Scientist: The target is a lipocalin-like domain-containing protein from Bacteroidota, with the sequence MNNKIRITIFVVVLFTFSVYNVNAQTVDKDDLIKKWYLDTYKIGVEKYPPSKKEKNDYILFKKDMTFISMSEGKKESGVWMLNTNGNYIMMTDDKREKVKAYIRTLTPEVLALCFDIKEIREVEICYKSNL

The starting binder is a nanobody, with the sequence EVQLVESGGGLVRAGGSLRLSCAASLRGRELVNYIMGWFRQDPGKEREFVAAIFWRSGATSYPDSVKGRFTISKDNARNAVYLQMNNLKPEDTAVYYCAVKLRFHPFRREWDYWGQGTQVTVSS

Predicted structure:
């Protein structure tokens, strides 16, 4: 039995609600305001664990519209804005580099992002919240 | 440590084809996810992204300037990547570099290892 998901299709069935909630553009800024720990990389239908060096990686979105990004012990910071019409987060770091992070999934426990950067745009980066 | 060795550059007429190779030595590294790719650079110009392949999945990426003409591929057994360049134009003349990127983090955009480069010259 093929249990593969209907990934790119926006379906309204309850057990697949997390995908459709994102595509229905019901993202609330307050749902993002927490610390998101790196959990999984998804490329196509395949999932890949982060490396051991990435085990403490996270993105923290703060109420004051700043963020902190941790990558292998190195912190980056900047500002973020939510675009609900396009279902993306615009992130601008301290070096004035801007990137769009398209929201693929947002639940209280899961955040999945695809960054609009040519070399990694095929990667869905999946984060989990402790709360 | 990652060592990259390019080969296959040379002189070719416009409309012709070349195939570049890059052999990678990945000794002593825990490599779960990485990207191998090709860049090119004309003298006095910024380095330009040409092609990338996600090692595990085989997924590829290209800028519009080469899409449809260039193809990146891999050989798992030889730990190598190839760049097939078809319908070459004078503006494709450049030094071509093989590179490896170890991280998918959006604010860690640097590529971690680079080869020495191989010259491609396309004559009119």
């Amino acid at each position: 039995m093929n249990n593969k998901i209907r990934i790119t299709i926006f379906v309204v069935v309850l057990f697949t609600f997390s995908v459709y909630n994102v595509n229905a553009q019901t993202v609330d800024k307050d749902d993002l305001i927490k610390k998101w720990y790196l959990d999984t990389y998804k490329i196509g239908v395949e999932k890949y664990p982060p490396s051991k060096k990435e085990k403490n990686d996270y993105i923290l979105f703060k109420k004051d519209m700043t963020f902190i990004s941790m990558s292998e012990g190195k912190k980056e910071s900047g500002v973020w804005m939510l675009n609900t019409n396009g279902n993306y987060i615009m992130m601008t770091d301290d070096k004035r580099e801007k990137v769009k992070a398209y929201i693929r999934t947002l639940t209280p426990e899961v955040l999945a992002l695809c960054f609009d950067i040519k070399e990694i745009r095929e990667v869905e980066i999946c984060y989990k919240s402790n709360l | 440590e990652v060592q990259l060795v390019e080969s296959g550059g040379g002189l070719v007429r416009a409309g012709g084809s070349l195939r570049l190779s890059c052999a990678a030595s990945l000794r002593g590294r825990e490599l779960v996810n990485y990207i191998m790719g090709w860049f090119r650079q004309d003298p006095g110009k910024e380095r330009e992204f040409v092609a990338a392949i996600f090692w595990r999945s085989g997924a590829t990426s290209y800028p519009d300037s080469v899409k449809g003409r260039f193809t990146i591929s891999k050989d798992n057994a030889r730990n190598a990547v190839y760049l097939q360049m078809n319908n070459l134009k004078p503006e494709d003349t450049a030094v071509y570099y093989c590179a490896v990127k170890l991280r998918f983090h959006p604010f860690r955009r640097e590529w971690d290892y680079w080869g020495q480069g191989t010259q491609v010259t396309v004559s009119s």

How does it sit on the target?

Colleague: The structures and binding changes here are all computational predictions, not observations. Numbering is sequential along each chain, without an antibody scheme.

CDR3 supplies much of the interface. Its Phe104 lies against target Tyr41, Ile120 and Val123, while Pro106 and Phe107 cover a largely hydrophobic patch including target Phe67, Met91, Val99 and Phe115. Binder His105 and Arg108 hydrogen-bond to target Ser69 and Ser71 respectively, and binder Arg103 and Arg109 pair with target Glu72 and Glu97. CDR1 sits near target Tyr48 and Pro49, and CDR2 reaches target Ile43 and Lys118.

Scientist: What does F104Y do in the binder's CDR3?

Colleague: Predicted binding is stronger, and this design becomes the parent sequence, on which further changes are made. Tyrosine keeps the ring's contacts with target Tyr41, Ile120 and Val123 and also reaches Ile43, so it may fill this site more completely.

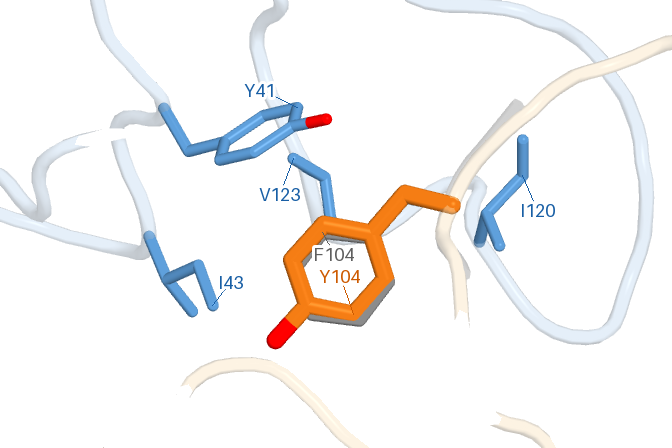
F104Y beside target Tyr41, Ile43, Ile120 and Val123, with the old side chain gray, the new one orange and target residues blue. These views use one predicted model apiece and draw its polar contacts as dashes; the text counts only contacts that most of the models share.

Scientist: And W111Y, further along CDR3?

Colleague: It ranks far lower and is not kept. Either ring rests on target Glu119, but binder Glu30 loses target Lys52, and binder Phe54 loses target Glu122. The local contact does not explain so large a drop.

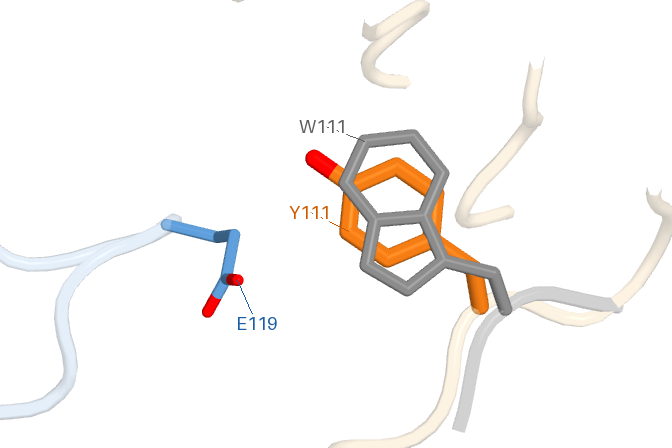
W111Y beside target Glu119.

Scientist: What about F54I in CDR2?

Colleague: Predicted affinity rises, and Ile54 joins the parent sequence. Phenylalanine presses against target Ile43, Glu122 and Val123, whereas isoleucine only grazes these and Glu119. The smaller residue may let its neighbors settle: binder Ile35 and Ala59 now meet target Glu119 and Glu122, and binder Ser61 hydrogen-bonds to the backbone of target Lys118, although some other contacts go.

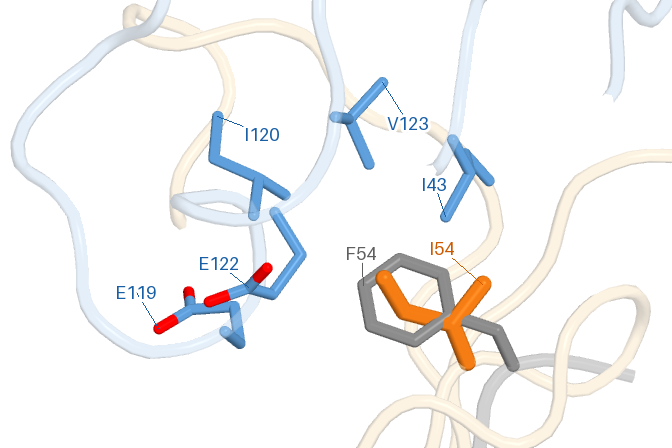
F54I among target Ile43, Glu119, Ile120, Glu122 and Val123.

Scientist: How do P106L and F107Y fare together in CDR3?

Colleague: They are predicted to destabilize the complex greatly, so the parent sequence stands. The pose shifts, with binder residue 106 moving from target Phe115 to Ile120. The new tyrosine hydrogen-bonds to target Glu76 and touches Ser69 and Phe115, but leaves Phe67, Met91, Asp93 and Val99. Losing that mostly nonpolar patch is a plausible cost, though neither change can be blamed alone.

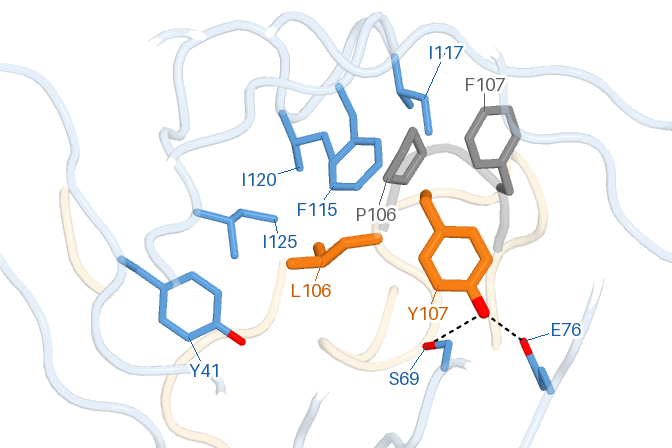
P106L and F107Y near target Ser69, Glu76, Phe115 and Ile120, with the old binder laid onto the new pose.

Scientist: And N33L in CDR1, combined with F107W?

Colleague: Predicted binding is much weaker, and neither is kept. Binder Asn33 lies against target Tyr41 and hydrogen-bonds to the backbone of Pro49; leucine's side chain cannot make that bond and finds no lasting contact. Tryptophan stays on the phenylalanine's patch, exchanging target Asp93 for Ser69 and Phe115. The missing bond, the bulkier ring or both could be responsible.

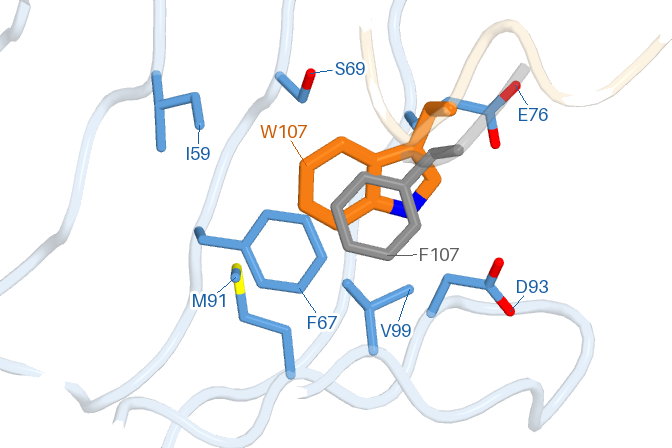
F107W among target Phe67, Ser69, Glu76, Met91, Asp93 and Val99.

Scientist: What happens with N33H?

Colleague: Predicted affinity is about unchanged, so Asn33 stays. Histidine preserves the contact with target Tyr41 and the bond to the Pro49 backbone, which suggests it can fill the same polar role. Its added contacts with target Tyr48 and Pro50 bring no evident gain.

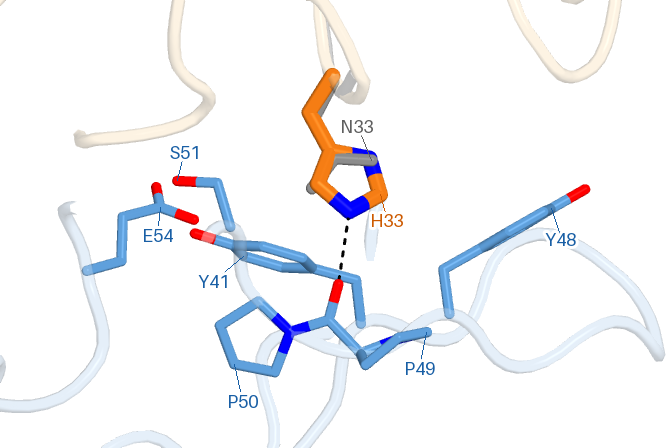
N33H beside target Tyr41, Tyr48, Pro49 and Pro50.

Scientist: How does Y104V compare with the parent sequence?

Colleague: It is predicted to impair binding severely and is set aside. Valine still touches target Tyr41 and Ile120 but no longer Val123. A short, branched side chain probably cannot span the surface that the ring covers.

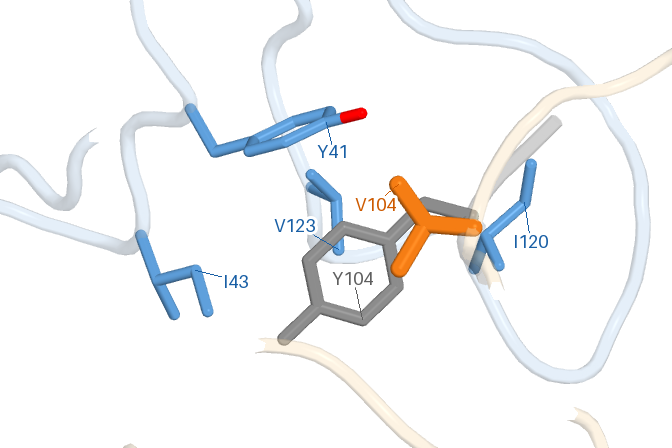
Y104V with target Tyr41, Ile43, Ile120 and Val123.

Scientist: What about R56I in CDR2 together with W111Y?

Colleague: The pair is predicted to stabilize the complex, and both enter the parent sequence. Isoleucine takes over arginine's contact with target Tyr48, offering the ring an uncharged, nonpolar surface. Binder Tyr111 rests on target Glu119, as tryptophan does, and also hydrogen-bonds to it. Binder Val32 gains target Tyr48, while binder Ser61 still touches target Lys118 without its backbone bond. W111Y alone ranks far lower in an earlier background, so its effect may depend on context, or R56I may outweigh it.

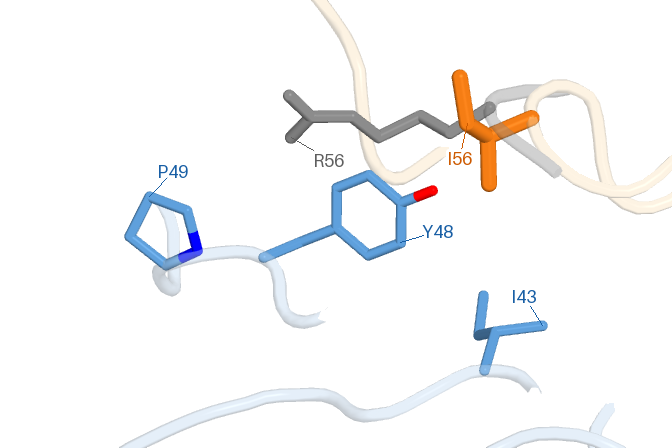
R56I near target Ile43, Tyr48 and Pro49.

Scientist: And S57A in CDR2 with R103T in CDR3?

Colleague: Predicted affinity falls, and both are dropped. Alanine sits more closely against target Ile43 than serine does. Threonine gives up arginine's salt bridge to target Glu72 for a hydrogen bond to target Glu54, and the bridge from binder Lys101 to target Glu119 also goes. Lost charge pairing may be the cause, but this design cannot separate the changes.

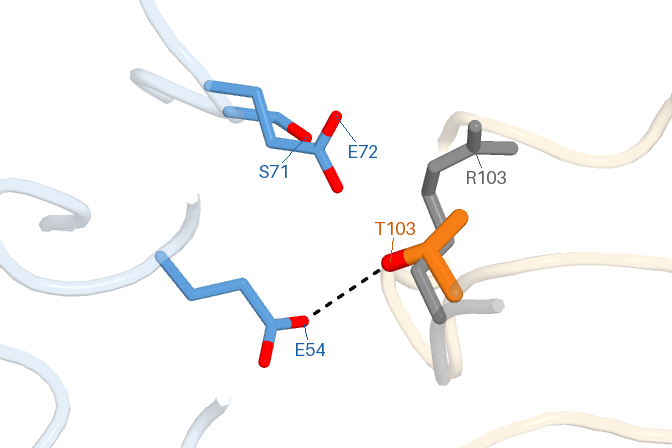
R103T near target Glu54, Ser71 and Glu72.

Scientist: What does R103T do alone?

Colleague: It also ranks lower, so Arg103 remains. The same exchange of target Glu72 for Glu54 occurs, and binder Arg108 loses contact with target Lys74 and its bond to the Ser71 backbone. A short, neutral side chain seems a poor substitute for arginine at this acidic spot.

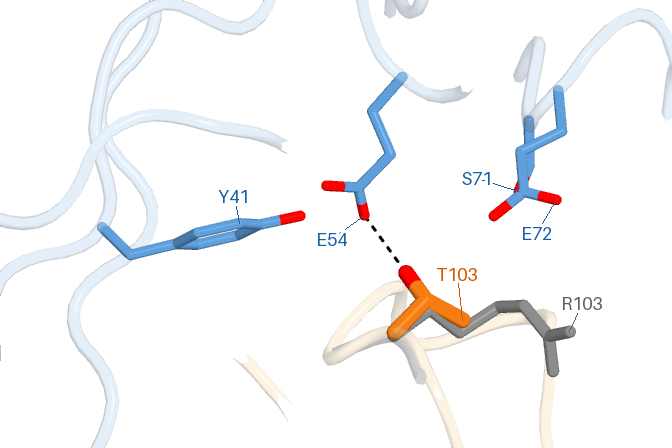
R103T with target Tyr41, Glu54, Ser71 and Glu72.

Scientist: How about Y104L?

Colleague: Predicted binding is far weaker, and the parent sequence stands. Like valine, leucine retains target Tyr41 and Ile120 but misses Val123. Hydrophobicity alone appears insufficient without the reach and flat face of a ring.

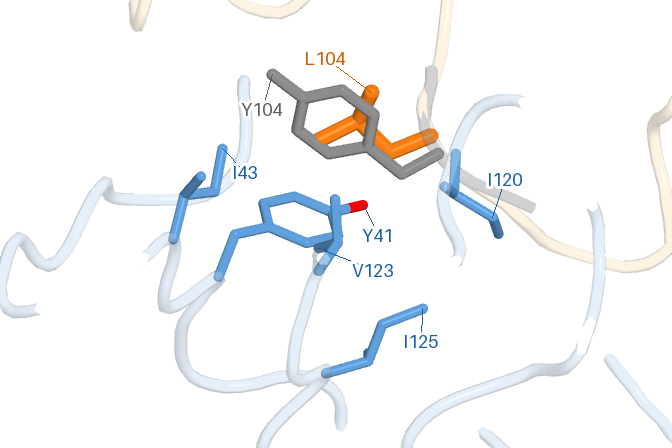
Y104L among target Tyr41, Ile43, Ile120, Val123 and Ile125.

Scientist: And Y104R?

Colleague: That design ranks far lower and is discarded. Its placement on the target is too uncertain to describe new contacts. A charge may be unwelcome where tyrosine meets target Tyr41, Ile120 and Val123, but that is only chemical inference.

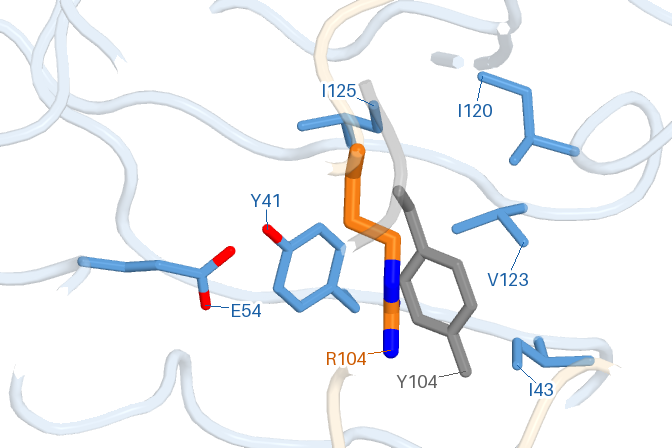
Y104R with target Tyr41, Ile43, Glu54, Ile120, Val123 and Ile125.

Scientist: What comes of S57A with A59V, both in CDR2?

Colleague: Predicted binding stays about the same, and neither is adopted. Binder Ala57 fits against target Ile43, and valine keeps the contact that Ala59 makes with target Glu122. Binder Val32 loses target Tyr48, and binder Ile35 and Ala52 lose target Glu119, so gains and losses may cancel.

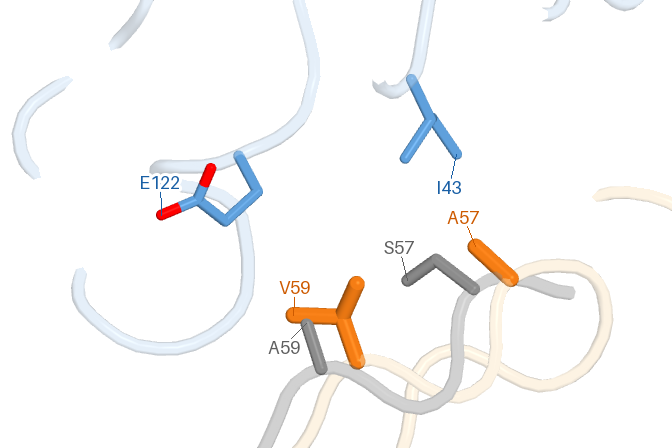
S57A and A59V beside target Ile43 and Glu122.

Scientist: And A59V with R103T?

Colleague: This pair is predicted to impair binding and is not kept. Valine again preserves the contact with target Glu122, while threonine again trades the salt bridge with target Glu72 for a bond to target Glu54. R103T is the likelier cause, since it ranks lower by itself.

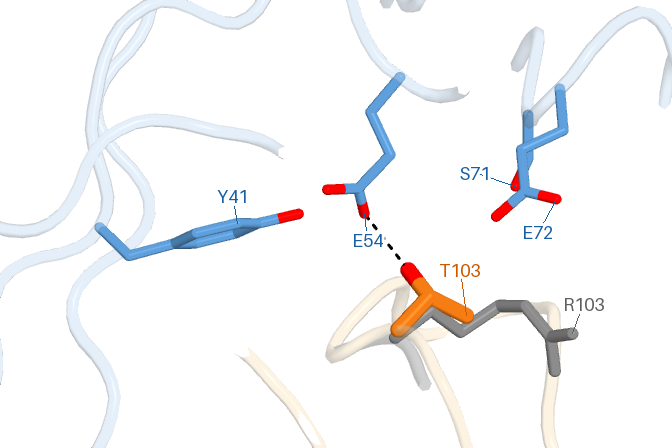
R103T beside target Tyr41, Glu54, Ser71 and Glu72.

Scientist: What does S57P do?

Colleague: Predicted affinity falls, so Ser57 stays. Proline makes fuller contact with target Ile43, but alanine does that too in a design that holds its rank. Proline's constrained backbone may suit CDR2 less well. Binder Tyr62 loses its backbone bond to target Lys118, though the contacts leave the cause unsettled.

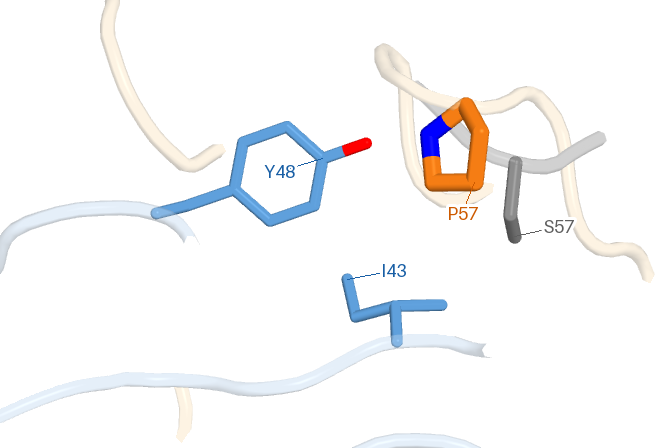
S57P near target Ile43 and Tyr48.

Scientist: What about R108L in CDR3?

Colleague: It is predicted to destabilize the complex greatly and is rejected. Arginine hydrogen-bonds to both the side chain and backbone of target Ser71, pairs with Glu72 and lies along Lys74. Leucine merely touches target Glu76. Removing the positive charge beside target Lys74 apparently cannot repay the loss of that polar network.

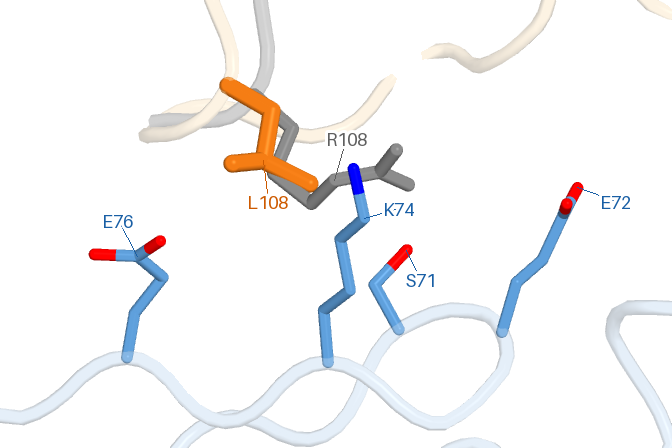
R108L among target Ser71, Glu72, Lys74 and Glu76.

Scientist: And N33I?

Colleague: Predicted binding is much weaker, so Asn33 is retained. Isoleucine loses target Tyr41 and the bond to the Pro49 backbone, with no stable contact in return. Histidine keeps both and is tolerated, while leucine loses both in a paired design that ranks far lower, so this position seems to need a hydrogen-bond donor.

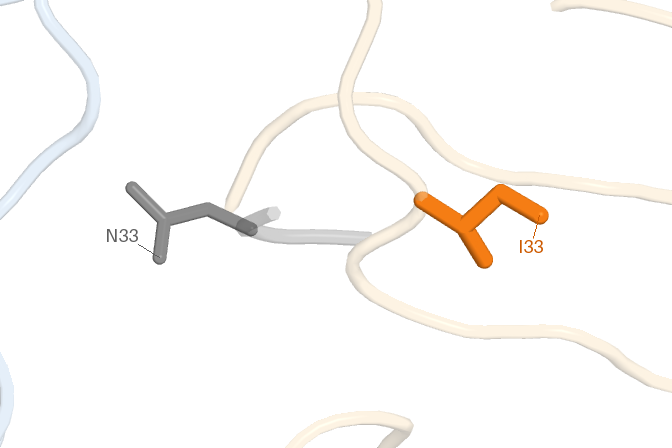
N33I with the old binder laid onto the new pose and no target residue close enough to be drawn.

Scientist: Which design is best overall?

Colleague: The one carrying F54I, R56I, F104Y and W111Y, which ranks far higher than the start and has a confidently predicted interface. Its sequence is EVQLVESGGGLVRAGGSLRLSCAASLRGRELVNYIMGWFRQDPGKEREFVAAIIWISGATSYPDSVKGRFTISKDNARNAVYLQMNNLKPEDTAVYYCAVKLRYHPFRREYDYWGQGTQVTVSS

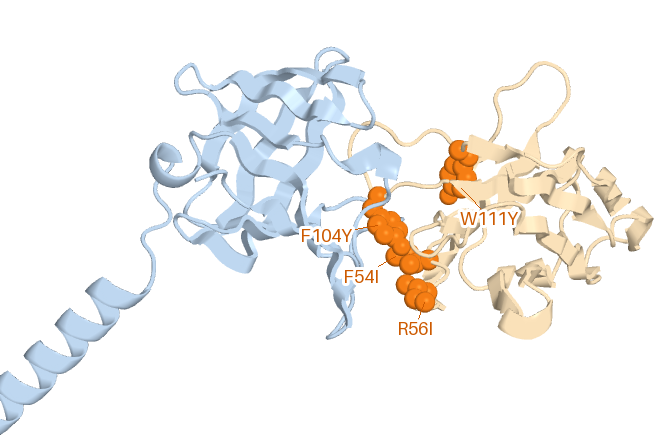
The whole final complex, with the target pale blue, the binder pale orange and the side chains that differ from the start as orange spheres.

Scientist: So what does this target want from a binder?

Colleague: The predictions favor aromatic packing from CDR3, bordered by specific polar contacts. Binder position 104 does best with a ring, tyrosine above phenylalanine, spanning target Tyr41, Ile120 and Val123. Binder Pro106 and Phe107 suit the patch around target Phe115, Phe67, Met91 and Val99, although their replacements appear only in paired changes. Arginines are favored at binder positions 103 and 108, facing target Glu72 and Ser71, as is asparagine or histidine at binder position 33 for the backbone of target Pro49.

In CDR2, isoleucine is preferred to phenylalanine at position 54. Binder Ile56 against target Tyr48 and binder Tyr111 bonded to target Glu119 are supported only as a pair. Binder positions 57 and 59 tolerate alanine and valine together, without gain.

The predictions argue against valine, leucine or arginine at binder position 104, aliphatic residues at 33, proline at 57, and giving up the charged contacts at 103 or 108.